Sequence variants of a minibinder against an XdhC Rossmann domain-containing protein

The target is an XdhC Rossmann domain-containing protein from Actinomycetota.

Target sequence: MVIFGAVDFTAALVRIAKVLGYKVIVCDARPVFATTARFPQADAVENEWPDQLMEKLGASLGPRDAVCVLTHDNKFDVPAITSALQTQVGYIGVMGSRKTHDNRTERLIEAGVTTKEFERVMSPIGLDLGARTPEETAISICAKIYSNAHRQESPPPKNHRGRNSRG

Starting minibinder sequence: SRALREWHDLAFAILATPRHRRDRATLERQQATLKRYLREYYGARGDEAGGRAELRDFDENWERTVLN

All structures here are computed, and the effect of each edit is inferred from the predicted interface rather than measured.

Step 1 applies S1L + V66Y to the starting design, the first incumbent, and predicted binding is sharply reduced. Binder Ser1, at the N terminus, has no stable contact with the target, and Val66 in helix 3 only grazes target Val19. The variant cannot be placed reliably on the target. Both new side chains are larger, but such sparse original contacts do not explain the loss.

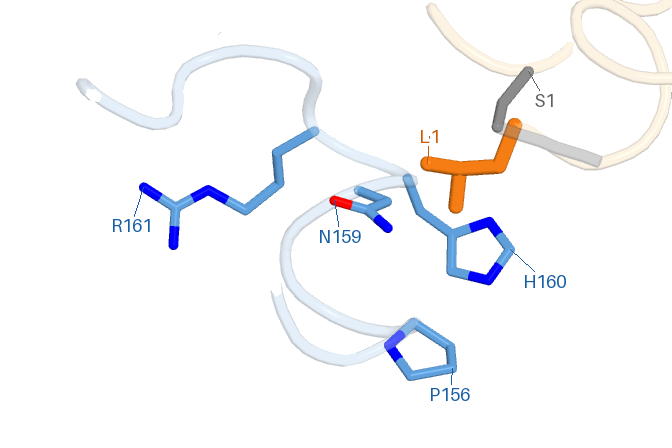
S1L is overlaid on the incumbent's pose near target Pro156, Asn159, His160 and Arg161, with the old side chain gray, the new one orange and target residues blue. Throughout, dashed lines are the polar contacts of just the one model drawn; the text goes by what most predictions agree on, which may be fewer bonds.

Step 2, F12S + N61G, greatly reduces predicted binding. In the incumbent, Phe12 of helix 1 lies against target Leu20, Cys142, Ala143 and Tyr146, while Asn61 of helix 3 rests on target Lys18 and Val19. The variant has no dependable pose. Serine is probably too small and polar to cover that largely hydrophobic patch, and glycine removes a side chain while tending to loosen a helix, so either edit could be responsible.

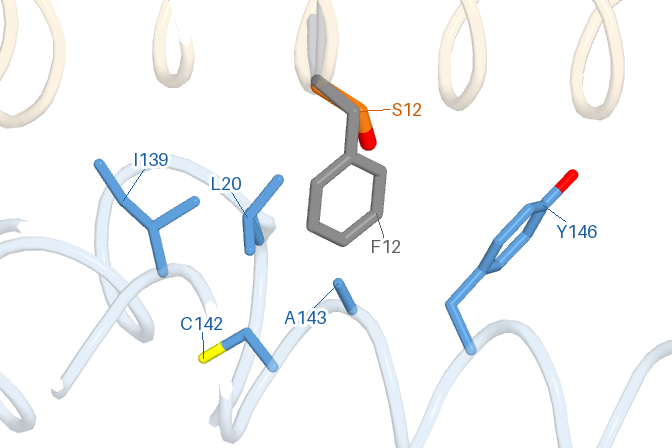
F12S is overlaid on the incumbent's pose beside target Leu20, Ile139, Cys142, Ala143 and Tyr146.

With W7F + N61Y in step 3, predicted binding is again much reduced. Binder Trp7 in helix 1 sits against target Leu20, which the smaller phenylalanine may reach less well. Tyrosine at binder position 61 may in turn crowd target Lys18 and Val19. The placement of the variant is too uncertain to confirm either idea.

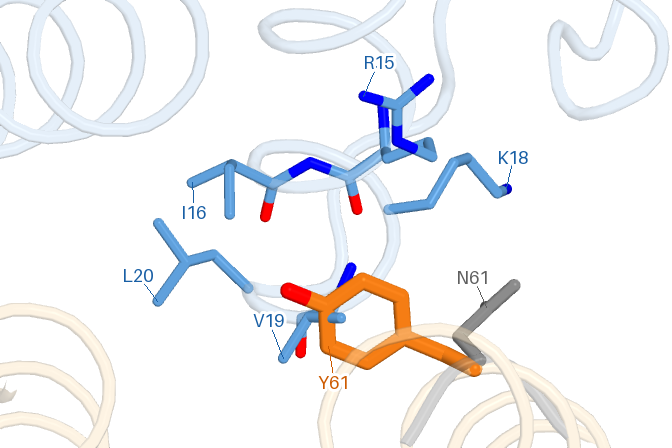
N61Y is shown on the incumbent's pose with target Arg15, Ile16, Lys18, Val19 and Leu20.

Step 4 introduces S1D + E63D, and predicted binding is strongly reduced. Neither binder Ser1 nor Glu63 in helix 3 touches the target consistently, yet the variant has no well-defined binding position. The contacts offer no explanation.

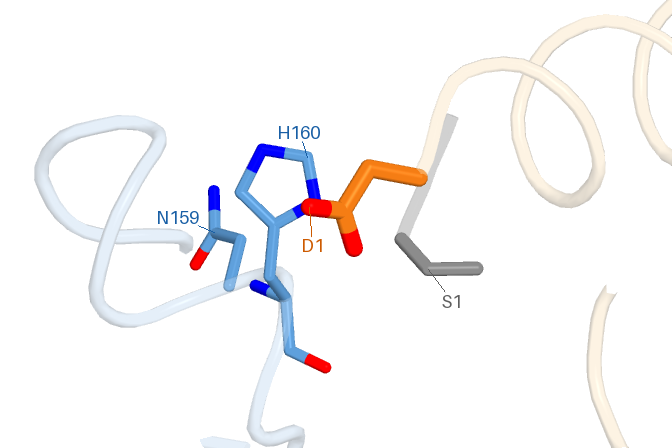
S1D is shown on the incumbent's pose near target Asn159 and His160.

In step 5, Y41T + R64P reduces predicted binding by a wide margin. Binder Tyr41 in helix 2 makes no lasting target contact, whereas binder Arg64 in helix 3 leans on Gln41 in a target loop. No reliable complex emerges for the variant. Proline lacks the backbone NH that a helix uses for hydrogen bonding and may distort the end of helix 3, although losing the tyrosine could also disturb the binder's own fold.

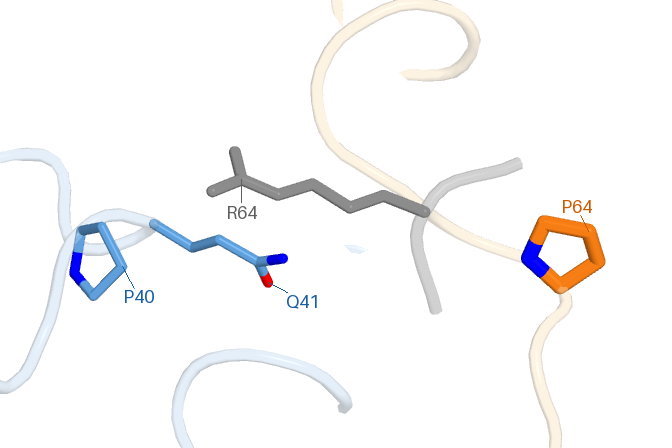
R64P is superimposed on the incumbent's pose next to target Pro40 and Gln41.

Step 6 tests R5M + L15I, which leaves predicted binding greatly reduced. Both positions are in binder helix 1, where Arg5 meets target His150 and Leu15 nestles among target Ile16, Val19, Leu20 and Ile139. The variant's contacts are unknown because its pose is uncertain. Isoleucine is as hydrophobic as leucine but branches closer to the backbone and may fit this patch poorly, though its effect cannot be separated from that of the methionine.

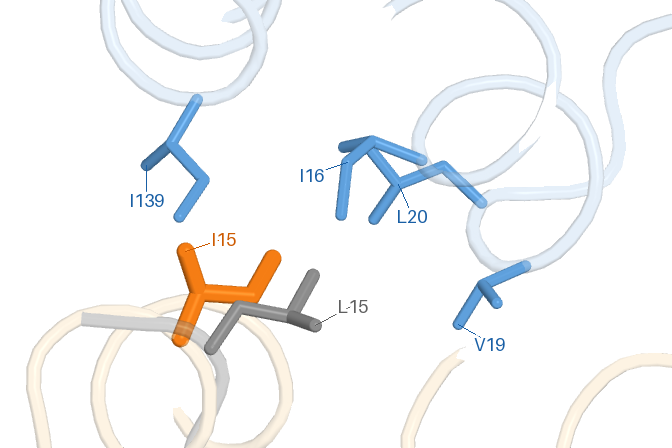
L15I is superimposed on the incumbent's pose among target Ile16, Val19, Leu20 and Ile139.

For L15Y + R64M in step 7, predicted binding is sharply reduced. The variant again lacks a trustworthy pose. A bulky ring with a hydroxyl plausibly suits the aliphatic target patch less well than binder Leu15 does, and methionine at position 64 removes the polar group that arginine offers near target Gln41.

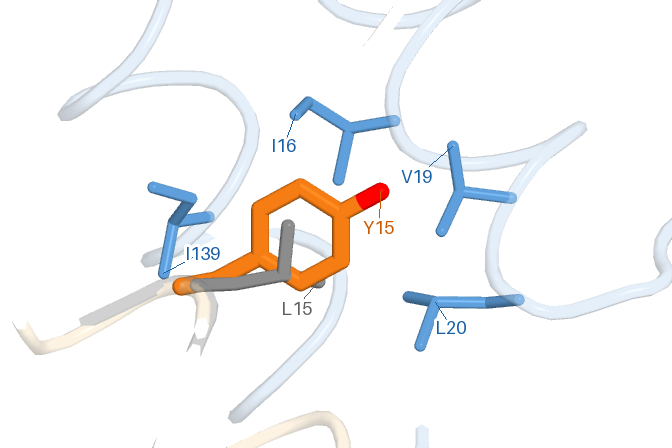
L15Y appears on the incumbent's pose with target Ile16, Val19, Leu20 and Ile139.

Step 8, H8Y + R19L, also brings a large reduction in predicted binding. Binder His8 in helix 1 lies against target Tyr146, and binder Arg19, in the loop after that helix, forms a salt bridge with target Glu135. The variant cannot be positioned with confidence. Leucine is unable to keep the charge pair, and the larger ring at position 8 may add a cost of its own.

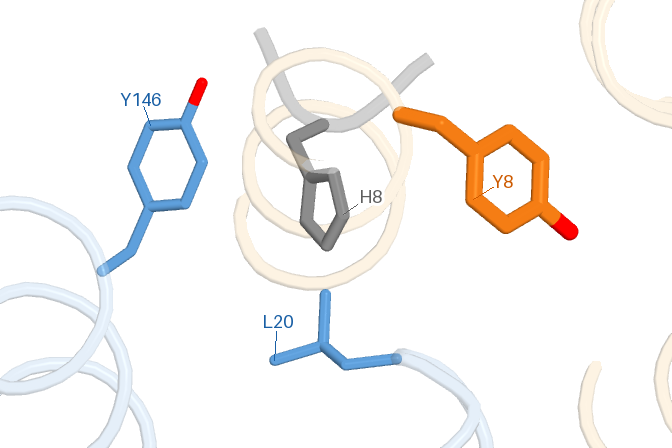
H8Y appears on the incumbent's pose beside target Leu20 and Tyr146.

Step 9 makes Y41W + T65R, and predicted binding is heavily reduced. Binder Thr65 in helix 3 rests against target Arg15 and Val19, so an arginine there would bring a long, positive side chain close to another positive charge. Repulsion is a reasonable guess, but the variant has no settled pose, and tryptophan at binder position 41 could instead upset the packing of helix 2.

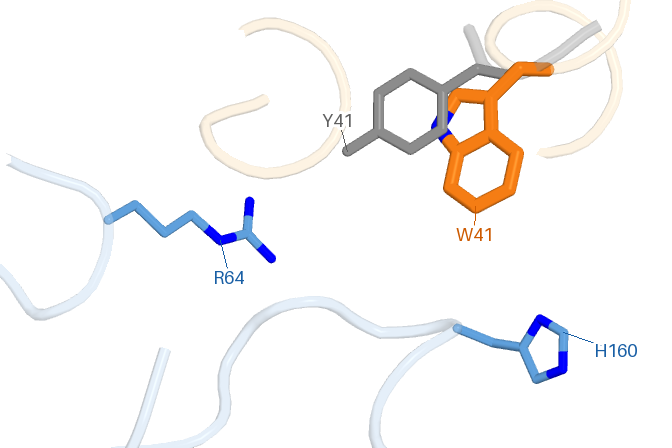
Binder edit Y41W is laid onto the incumbent's pose, with the target's Arg64 and His160 drawn.

In step 10, the single edit R19H greatly reduces predicted binding. No reliable pose remains, and here the loss belongs to one position. Histidine is shorter than arginine and mostly uncharged at neutral pH, so it probably cannot sustain the salt bridge to target Glu135, a reading that also fits the leucine of step 8. The starting design is still the incumbent.

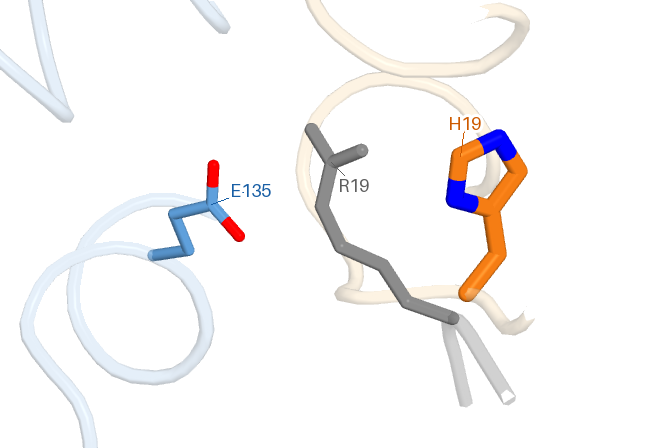
R19H is laid onto the incumbent's pose beside target Glu135.

Step 11 introduces W62F + R64Y, and predicted binding is greatly improved. In binder helix 3, Trp62 lies against target Val19, which Phe62 only brushes. Tyr64 keeps the contact that arginine makes with target Gln41 and adds one with target Arg15. An aromatic ring can lie along an arginine side chain without the repulsion of a like charge, which may account for the gain, although neither edit is tested alone. Both are carried forward in the new incumbent.

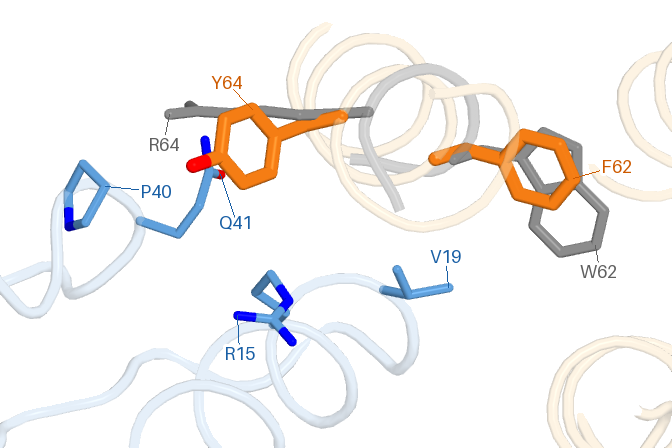
W62F + R64Y is shown with target Arg15, Val19, Pro40 and Gln41.

With E54R in step 12, predicted binding is improved by another large margin. Binder Glu54 in helix 3 has no consistent target contact, whereas Arg54 lightly touches target Val19, Leu20 and Gly21. Binder Tyr64 also gains a hydrogen bond to target Gln41. The arginine reaches the point where a target helix ends, and exposed backbone carbonyls there may favor a positive charge over a negative one, though such light contacts explain the gain only in part. This variant becomes the incumbent.

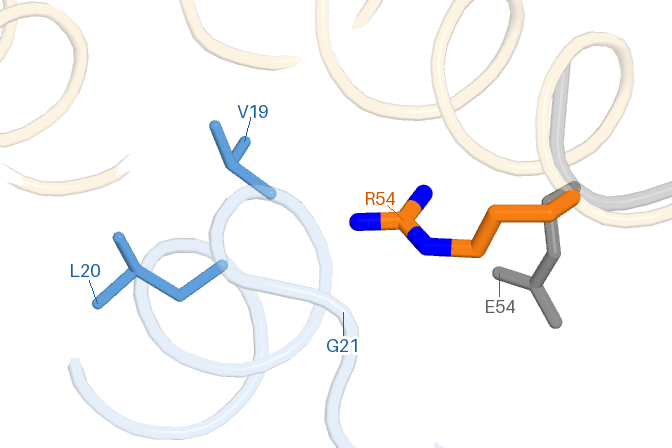
E54R is shown beside target Val19, Leu20 and Gly21.

Step 13, A16G + R54E, reduces predicted binding. Gly16 in binder helix 1 grazes target Ile139 just as alanine does. The restored Glu54 keeps only a faint contact with target Gly21, and the incumbent's salt bridge between binder Asp57 and target Lys18 disappears. The result agrees with the preference for arginine in step 12, though glycine may also weaken helix 1. The incumbent keeps Ala16 and Arg54.

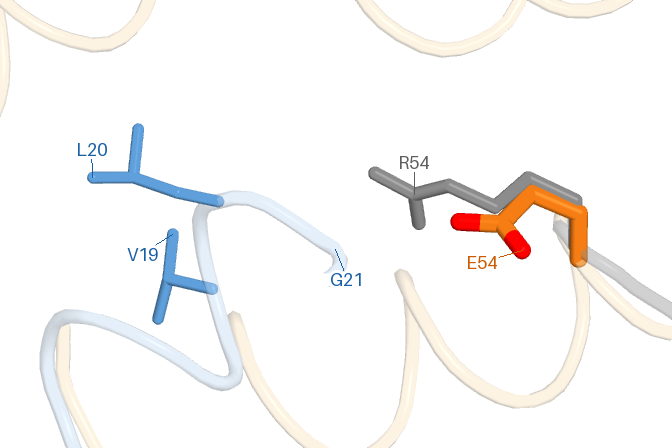
R54E is drawn with target Val19, Leu20 and Gly21.

In step 14, F12L + T65D leaves predicted binding strongly reduced. The variant cannot be placed dependably. Leucine is hydrophobic but lacks the broad ring that binder Phe12 spreads over target Leu20, Cys142, Ala143 and Tyr146. Aspartate at binder position 65 might pair with target Arg15, but it gives up threonine's methyl group and puts a charge beside target Val19. Either change could underlie the loss.

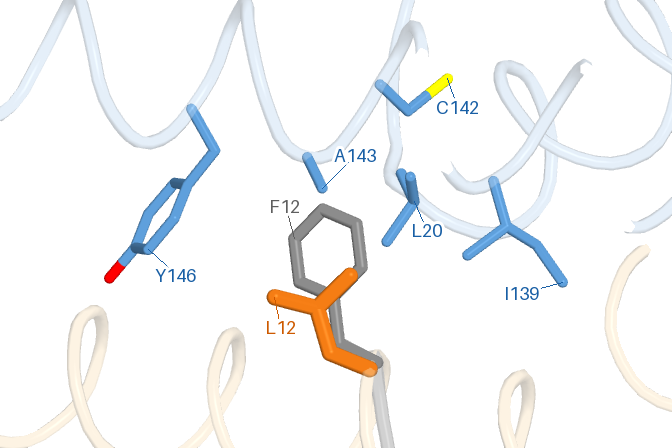
F12L is overlaid on the incumbent's pose among target Leu20, Ile139, Cys142, Ala143 and Tyr146.

Step 15 tests F12V alone, and predicted binding is sharply reduced. Binder Val12 just reaches target Leu20 and loses the contacts with target Cys142, Ala143 and Tyr146. The hydrogen bond from binder Tyr64 to target Gln41 is lost as well. Hydrophobicity alone appears insufficient here, and a need for the size and shape of the ring would also fit the serine and leucine variants.

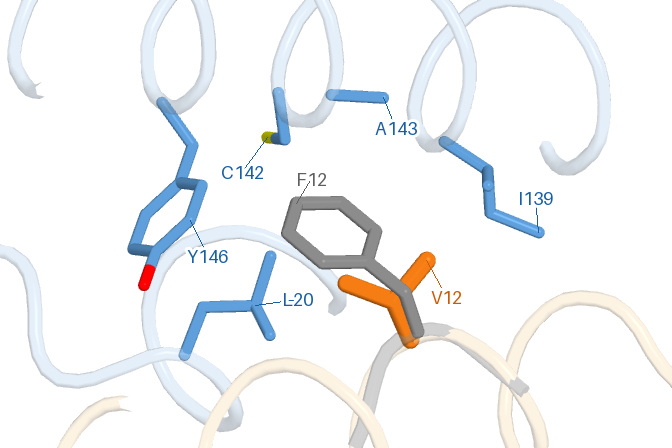
F12V is drawn with target Leu20, Ile139, Cys142, Ala143 and Tyr146.

After R5S in step 16, predicted binding is essentially unchanged. In this incumbent, Arg5 of helix 1 only skims target Tyr146 and His150, and Ser5 retains a light touch on Tyr146, which suggests a peripheral position. The hydrogen bond between binder Tyr64 and target Gln41 disappears here too, so it probably contributes little. The edit is not carried forward.

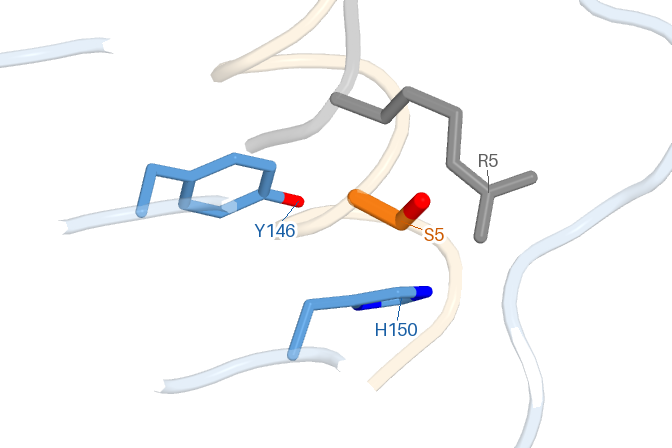
R5S is shown near target Tyr146 and His150.

The best design overall is the variant from step 12, which differs from the start by E54R + W62F + R64Y. Its predicted binding is greatly improved over the starting design, and its interface is modelled with confidence.

Final minibinder sequence: SRALREWHDLAFAILATPRHRRDRATLERQQATLKRYLREYYGARGDEAGGRARLRDFDENFEYTVLN

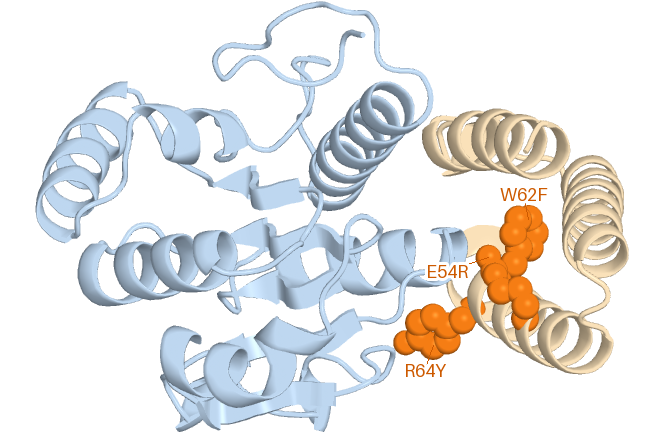
The whole final complex is shown with the target pale blue, the binder pale orange and the side chains changed by E54R + W62F + R64Y as orange spheres.

The predictions favor a binder whose helix 1 covers the hydrophobic surface around target Leu20. This calls for phenylalanine at position 12, reaching target Cys142, Ala143 and Tyr146, and probably for leucine at 15, against target Ile16, Val19 and Ile139, with binder Trp7 and His8 alongside. On helix 3, the compact Asn61 and Thr65 flank target Val19, and tyrosine at 64 against target Arg15 and Gln41 is favored in combination with phenylalanine at 62. Charged binder residues complete the interface: Arg19, which pairs with target Glu135 in the starting model, Arg54 near target Gly21, and Asp57 opposite target Lys18.

The clearest things to avoid are a small side chain such as valine at binder position 12, histidine in place of Arg19, and glutamate at 54. Proline or glycine within the contacting helices, a β-branched or aromatic residue at 15, a bulky one at 61 and a charge at 65 also look unfavorable in the predictions, although that evidence comes only from paired edits.